# Designing a minibinder against L-fucose mutarotase

This site on L-fucose mutarotase from Actinomycetes poses a mixed chemical problem. Aromatic side chains lie among acidic and basic ones along a helix, beside a loop, so a binder must cover nonpolar surface while accommodating charges of both signs.

Target sequence: MLLHTLLHPPLLAALAASGHGGQLLLADGNYPATTIRPPHAEVIHLNLSPGVVDIDTVLRGVLDTVPLESAVLMRSPDGAAVPAHDSYRALLGPGVEVTEAERFDFYDLVRSPSVATVVATADTRICANLLITIGVRTPST

Starting binder, 68 residues: SMIADVLMEVVRELAAELYSMEDRGLQNSPEYLQAYDKLRFARRMLRRYAAENGVSPELQRRIERVLS

Here is the predicted structure of the unmutated complex.
């Protein structure tokens, strides 16, 4: 077993192959992951049963593996608060630029050629989709 | 404007088609992707129209409601 928090071999490979500006979608259980993506994007299924696994669990593993520079949240249709978004802002911290997009604009962003990977989770929360962009690993000071 | 009204109606109709497919569990089908691509195109045309032609504040609010 690896001495790392993220163990999933396909996801580790996807992150290792990604560079600065490479994007991943962490998709909730309702996201149409096999259709609304770039044709060349890999779909990684982490949806065993409802809530196993959720996006927070995947995001924690990603944050332990690569730096992030930005994230896009999916806006609720009525503008209501999305509890998942508060969790993501706390995990991402102040150094990651966070923006919001309406559902169909979010779909358009996921269609970008920069999106190489879609992680299909079993997150049951509505509008929990999270589009992340890999940042620069800087040398330690 | 008649053009903006037509484009807004097309966007609404294409969105309703997607919602109908979702209610039937068809969001992972090639037909859903095709319907989404039509909606994507129509939304881009509506935004381009608003950007190129300058629209009243009232019309801009109507366009934003359709796109939200």
């Amino acid at each position: 077993m690896l001495l790392h928090t993220l163990l999933h071999p396909p996801l580790l490979a996807a992150l290792a192959a990604s560079g600065h500006g490479g994007q991943l979608l962490l998709a909730d259980g309702n996201y149409p992951a096999t259709t609304i993506r770039p044709p060349h994007a890999e779909v990684i299924h982490l949806n065993l049963s409802p809530g196993v696994v959720d996006i927070d669990t995947v995001l924690r593993g990603v944050l332990d593996t690569v730096p992030l520079e930005s994230a896009v949240l999916m806006r609720s249709p009525d503008g209501a608060a999305v509890p998942a978004h508060d969790s993501y802002r706390a995990l991402l911290g102040p150094g990651v630029e966070v923006t919001e997009a309406e559902r169909f604009d979010f779909y358009d962003l996921v269609r970008s050629p920069s999106v190489a990977t879609v992680v299909a989770t079993a997150d049951t929360r509505i509008c929990a989709n999270l589009l992340i962009t890999i940042g620069v690993r800087t040398p330690s000071t | 404007s008649m053009i903006a009204d037509v484009l807004m109606e097309v966007v609404r109709e294409l969105a309703a088609e997607l919602y109908s497919m979702e209610d039937r569990g068809l969001q992972n089908s090639p037909e859903y992707l095709q319907a989404y691509d039509k909606l994507r195109f129509a939304r881009r045309m509506l935004r381009r129209y608003a950007a190129e032609n300058g629209v009243s504040p009232e019309l801009q609010r109507r366009i934003e409601r359709v796109l939200s």

Structures and outcomes alike are computed, with a prediction rather than an assay deciding each comparison. Every mutant is made from the current lead, initially the starting binder, and compared with it.

## L33→F

With L33→F in binder helix 2, predicted affinity falls sharply. Leucine rests against target T35, whereas the mutant has no reliable binding pose. An aromatic ring may be too bulky beside this target loop.

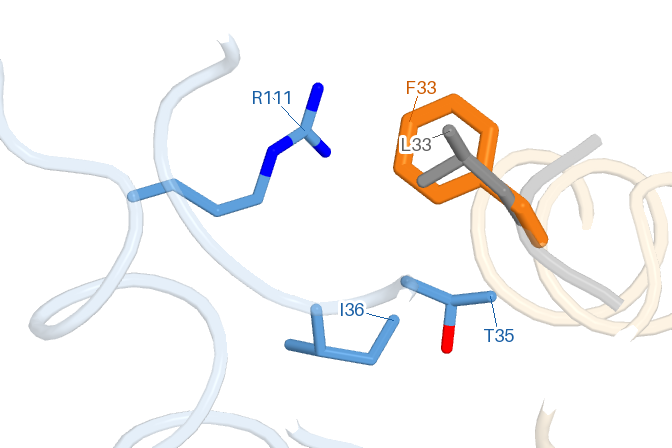
L33→F near target T35, I36 and R111, with the old side chain gray, the new one orange and target residues blue. The close-ups each come from a single predicted structure, whose polar contacts are dashed; the text follows the consensus of the predictions, so the two can differ.

## E22→M

The binder bearing E22→M is predicted to hold the target better and becomes the current lead. In helix 1, a salt bridge to target R103 gives way to methionine packing, plausibly along the arginine's hydrocarbon stem. Binder Y19 also gains contact with R103, while binder N28 and Y32 gain hydrogen bonds to the target's A33 backbone and Y107, respectively.

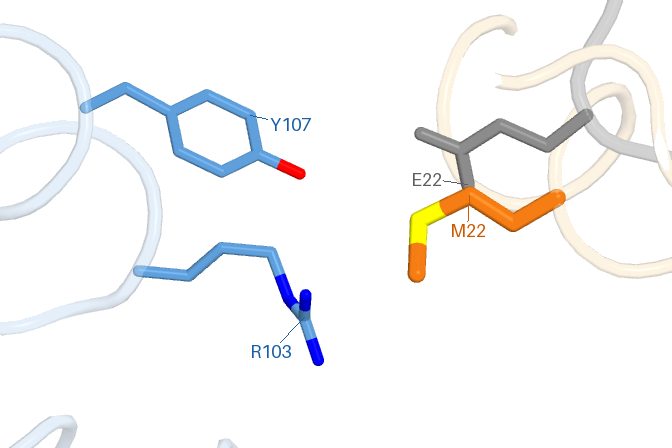
E22→M near target R103 and Y107.

## Y36→P

Y36→P counts as a heavy loss for predicted binding. This helix 2 tyrosine touches target I36, F104, Y107 and R111 and hydrogen-bonds to the side chain and backbone of D108. Proline keeps no stable contact, and the binder adopts a different pose. Helix distortion probably compounds the loss of the ring.

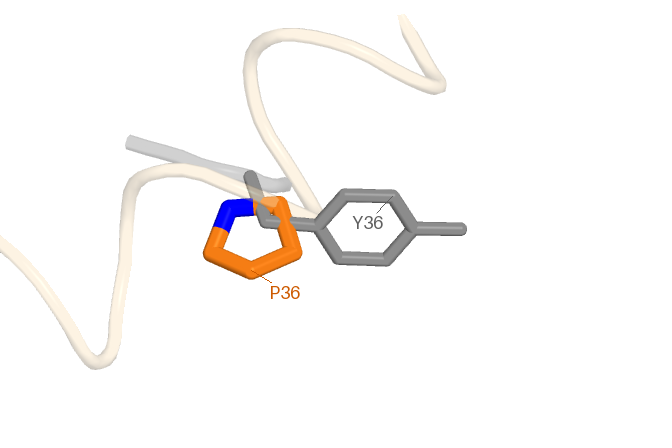
Y36→P, with the old binder superposed on the new pose and no target residue close enough to draw.

## Y36→H

Y36→H severely undermines the modelled interaction. The tyrosine's broad contacts give way to an uncertain binding arrangement. Although aromatic, histidine is probably too short and polar to cover the same surface while reaching target D108.

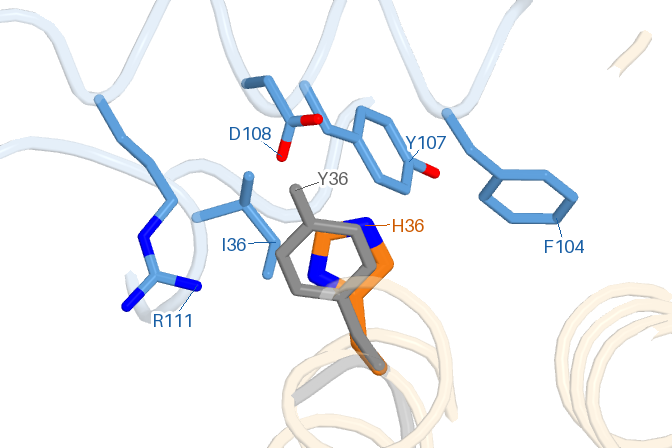
Y36→H overlaid on the lead's pose, with target I36, F104, Y107, D108 and R111.

## R40→K

With R40→K in helix 2, computed affinity is greatly lowered. Arginine lies against target D108 and forms a salt bridge with it, despite the nearby positive charge of target R111. Lysine preserves the charge but yields no dependable pose, suggesting that arginine's reach or flat guanidinium group matters.

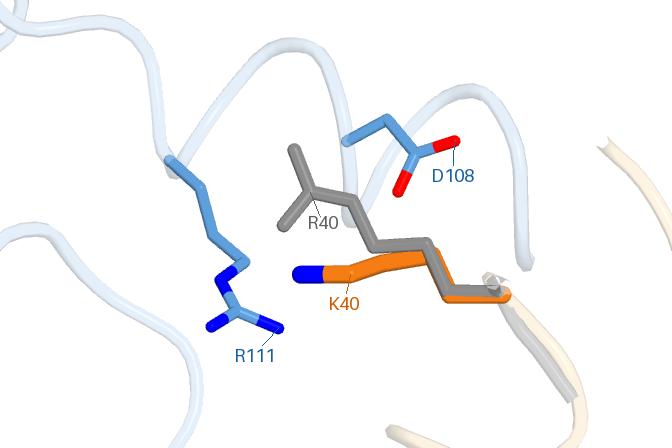
R40→K overlaid on the lead's pose, with target D108 and R111.

## R43→P

The binder bearing R43→P is expected to bind far worse than the current lead. Arginine pairs with target E102 and D105 and touches F104, while the mutant cannot be placed reliably. Proline removes the charge and may also disrupt helix 2.

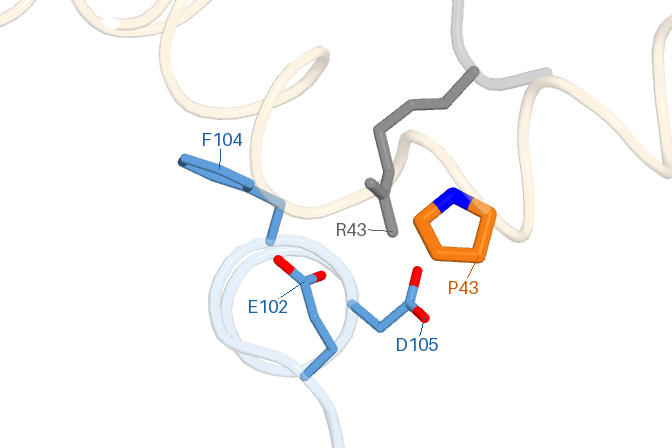
R43→P overlaid on the lead's pose, with target E102, F104 and D105.

## L39→F

L39→F is a major setback for predicted binding. The helix 2 leucine sits against target F104, and phenylalanine leaves the complex poorly defined. Two aromatic rings can pack favorably, but there may be too little room here.

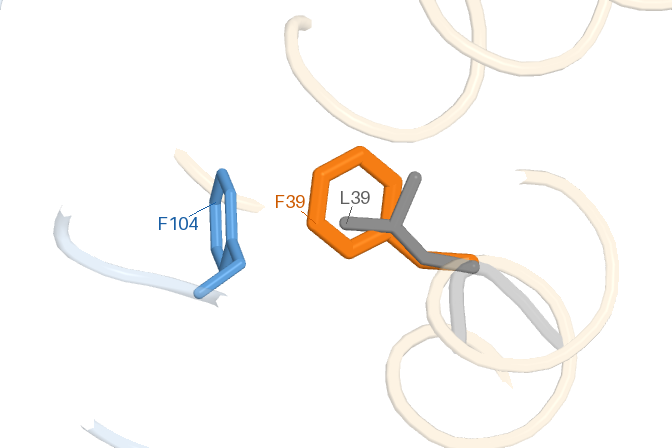
L39→F overlaid on the lead's pose, with target F104.

## R47→Q

Owing to R47→Q, the computed interaction is much weaker. This helix 2 arginine forms a salt bridge with target D105, and no convincing pose emerges with neutral glutamine. Hydrogen-bonding capacity alone seems a poor substitute for the charge.

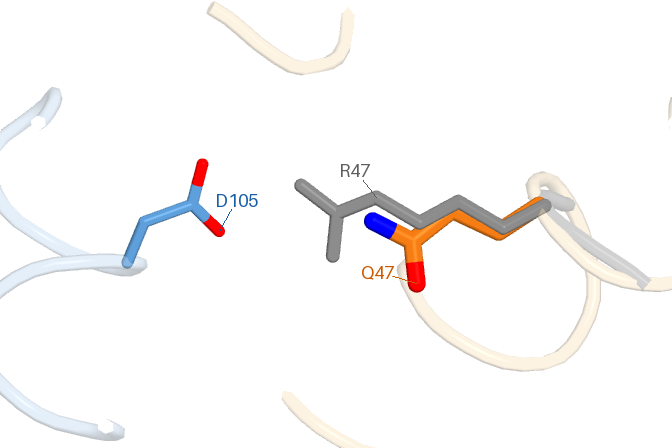
R47→Q overlaid on the lead's pose, with target D105.

## L67→I

With L67→I in helix 3, predicted affinity drops steeply. Leucine only grazes target E102 and D105, yet the mutant's placement becomes uncertain. These contacts do not explain so large an effect.

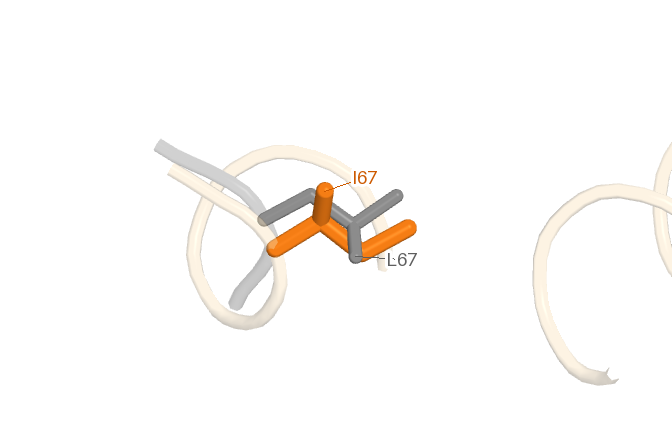
L67→I overlaid on the lead's pose, with no target residue close enough to draw.

## L33→Y

The binder bearing L33→Y is predicted to hold the target much less well. Leucine's contact with target T35 gives way to an unresolved pose. As with phenylalanine, a large ring appears to fit poorly here, and the added hydroxyl offers no rescue.

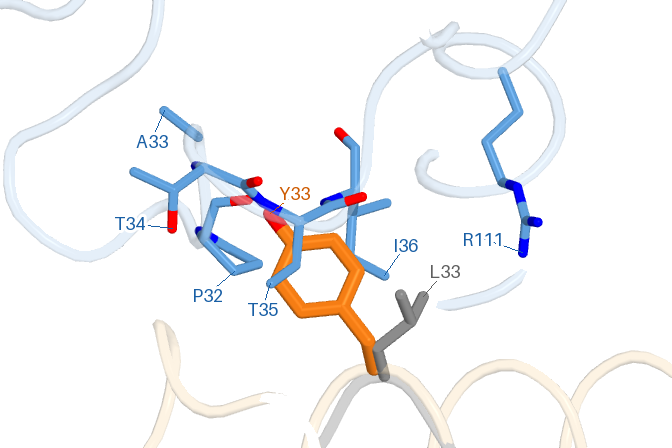
L33→Y overlaid on the lead's pose, with target P32 through I36 and R111.

## D37→K

D37→K amounts to a large loss in modelled binding. Aspartate in helix 2 pairs with target R111, whereas the mutant has no well-supported pose. Reversing the charge probably turns attraction into repulsion.

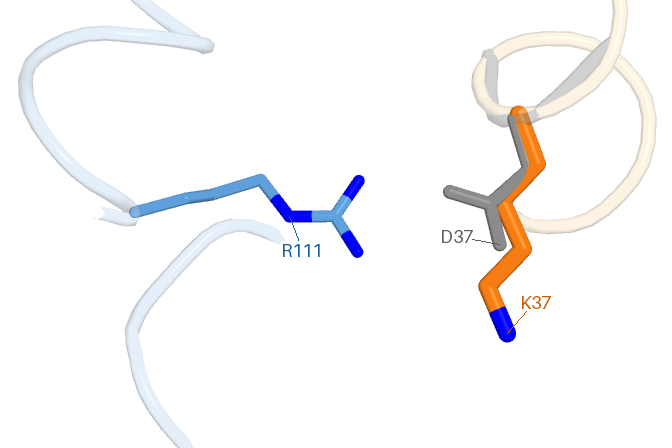
D37→K overlaid on the lead's pose, with target R111.

## M22→L

M22→L badly weakens the predicted interaction. Methionine lies against target R103, but with leucine the binding geometry is uncertain. Hydrophobicity alone appears insufficient, and the longer, unbranched methionine may follow the arginine's shape better.

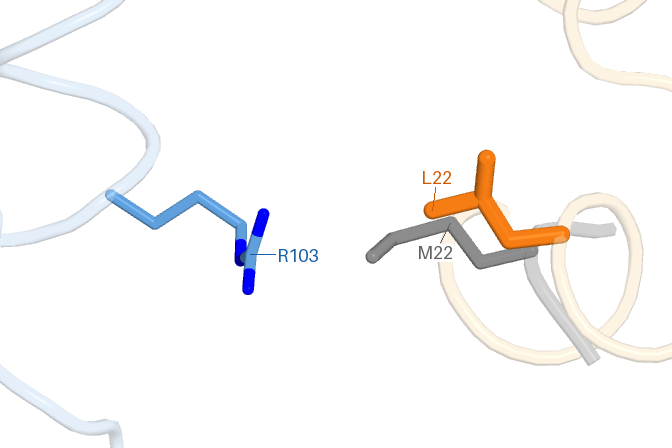
M22→L overlaid on the lead's pose, with target R103.

## Y19→H

With Y19→H in helix 1, expected affinity is far lower. Tyrosine contacts target R103 and F104 and hydrogen-bonds to R103, while histidine gives no reliable complex. The smaller ring may be unable to supply both the packing and the hydrogen bond.

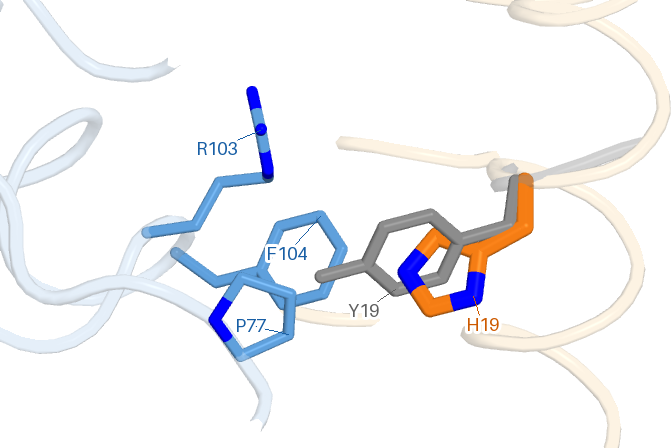
Y19→H overlaid on the lead's pose, with target P77, R103 and F104.

## R40→Y

The binder bearing R40→Y is computed to bind far more weakly. Tyrosine cannot reproduce arginine's salt bridge to target D108, and the pose becomes doubtful. Together with the lysine result, this suggests that neither a flat group nor a positive charge suffices alone.

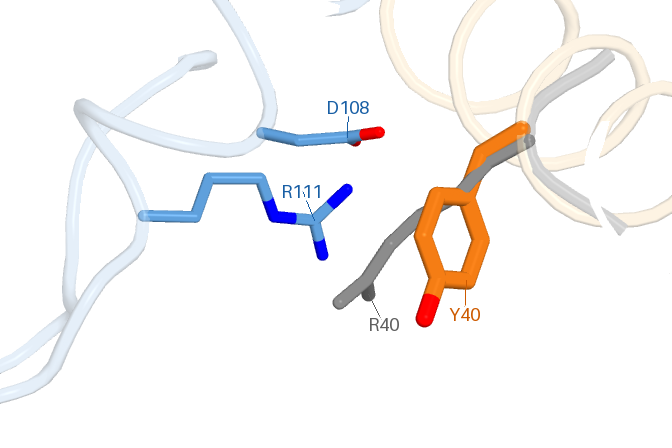
R40→Y overlaid on the lead's pose, with target D108 and R111.

## R43→V

R43→V rates as a severe loss for predicted binding. Valine makes no persistent contact, giving up the salt bridges to target E102 and D105 and the packing against F104. Binder N28 also loses its hydrogen bond to the target A33 backbone. Since both valine and proline fare badly, the missing arginine is the likely common cause.

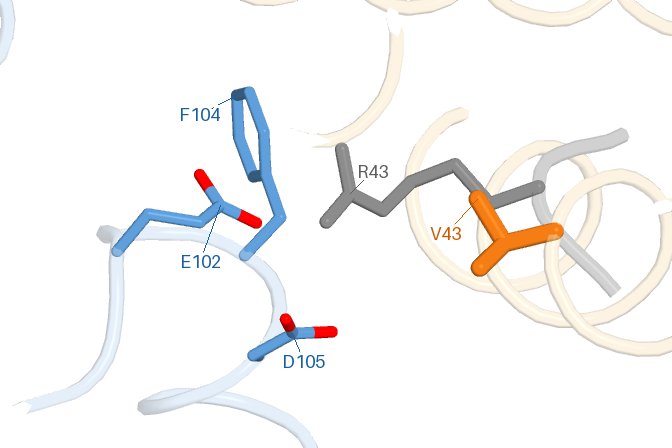
R43→V near target E102, F104 and D105.

## D37→V

Because of D37→V, the modelled interaction is strongly undermined. Valine cannot form aspartate's salt bridge with target R111, and no trustworthy pose results. Losing the acid thus appears costly even without charge reversal.

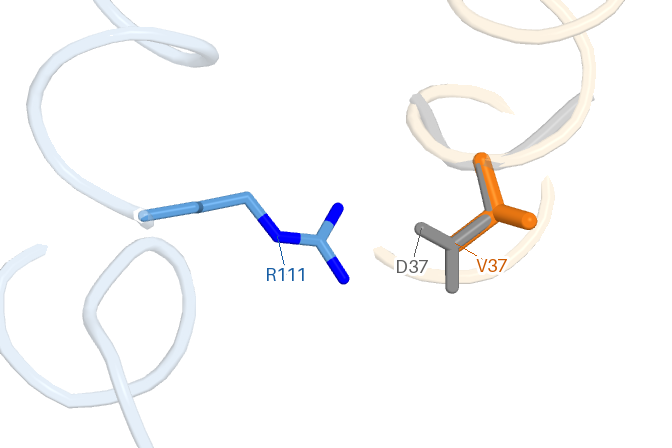
D37→V overlaid on the lead's pose, with target R111.

## L39→I

With L39→I, predicted affinity rises, and the mutation joins M22 in the current lead. Isoleucine contacts target F104, as leucine does. Three binder contacts disappear: N28 with the target A33 backbone, L33 with target T35, and Y36 with target F104. The contacts do not account for the gain, though isoleucine may fit a space that phenylalanine overfills.

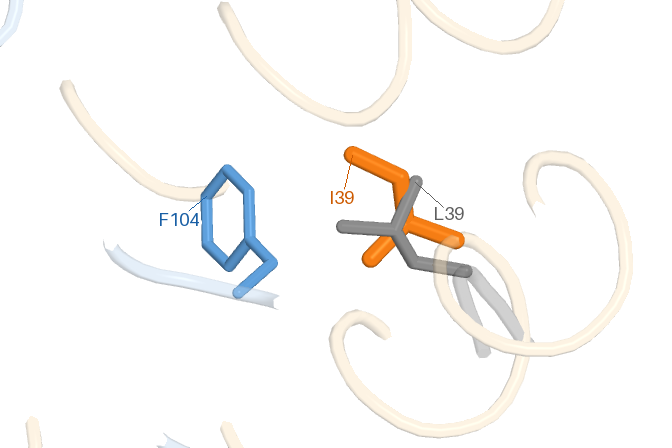
L39→I near target F104.

## D37→E

The binder bearing D37→E is predicted to bind about as well as the current lead, which keeps D37. Glutamate preserves the salt bridge to target R111, and binder R40 regains one to target D108, without a clear net benefit. Charge seems to matter more than length at this position.

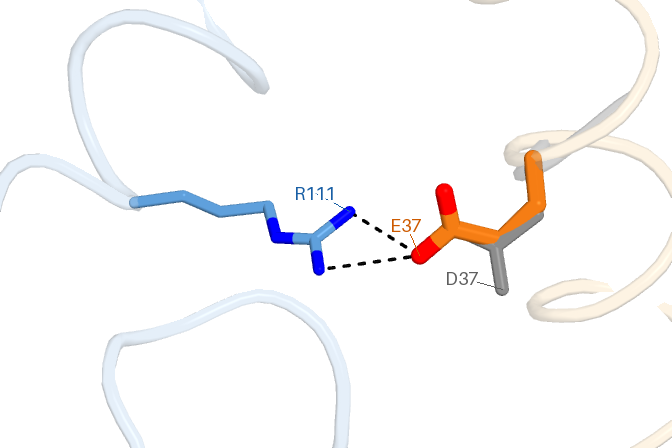
D37→E near target R111.

## L18→A

L18→A in helix 1 is a gain for predicted binding and is carried forward. Alanine retains leucine's contact with target F104, while binder R43 no longer touches that ring. A smaller side chain may ease crowding, although no new contact explains the improvement.

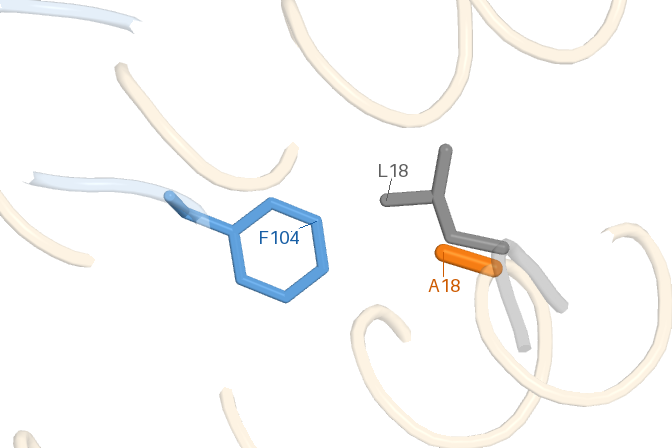
L18→A near target F104.

## E22→M, L39→I and L18→A combined

The best design carries these three mutations. Its interface is confidently modelled, and its predicted binding is far better than that of the starting binder.

Final sequence: SMIADVLMEVVRELAAEAYSMMDRGLQNSPEYLQAYDKIRFARRMLRRYAAENGVSPELQRRIERVLS

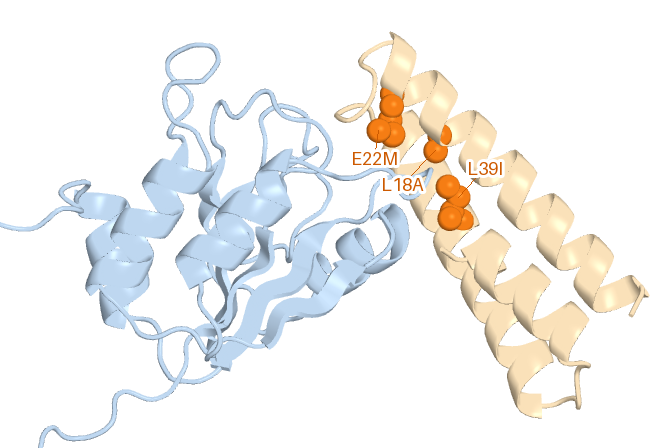
The final complex, with the target pale blue, the binder pale orange and side chains that differ from the start as orange spheres.

## What the target wants from a binder

The predictions favor tyrosines at binder positions 19 and 36, where they combine packing with hydrogen bonds. In the final design, Y19 covers target P77, R103 and F104, and Y36 spans target I36, F104, Y107, D108 and R111. Around them, binder A18 and I39 suit target F104, and flexible M22 suits target R103 better than glutamate or leucine does. Binder Q27, N28 and Y32 contact the target loop but remain untested.

The favored charges are arginines at binder positions 40, 43 and 47, facing the acidic patch of target E102, D105 and D108, and either acid at position 37, facing target R111. The predictions argue against removing these charges, placing aromatic rings at binder positions 33 or 39, replacing Y19 or Y36 with histidine, or putting proline into the binding face of helix 2. Even conservative changes call for caution, since R40→K and L67→I both carry large predicted costs.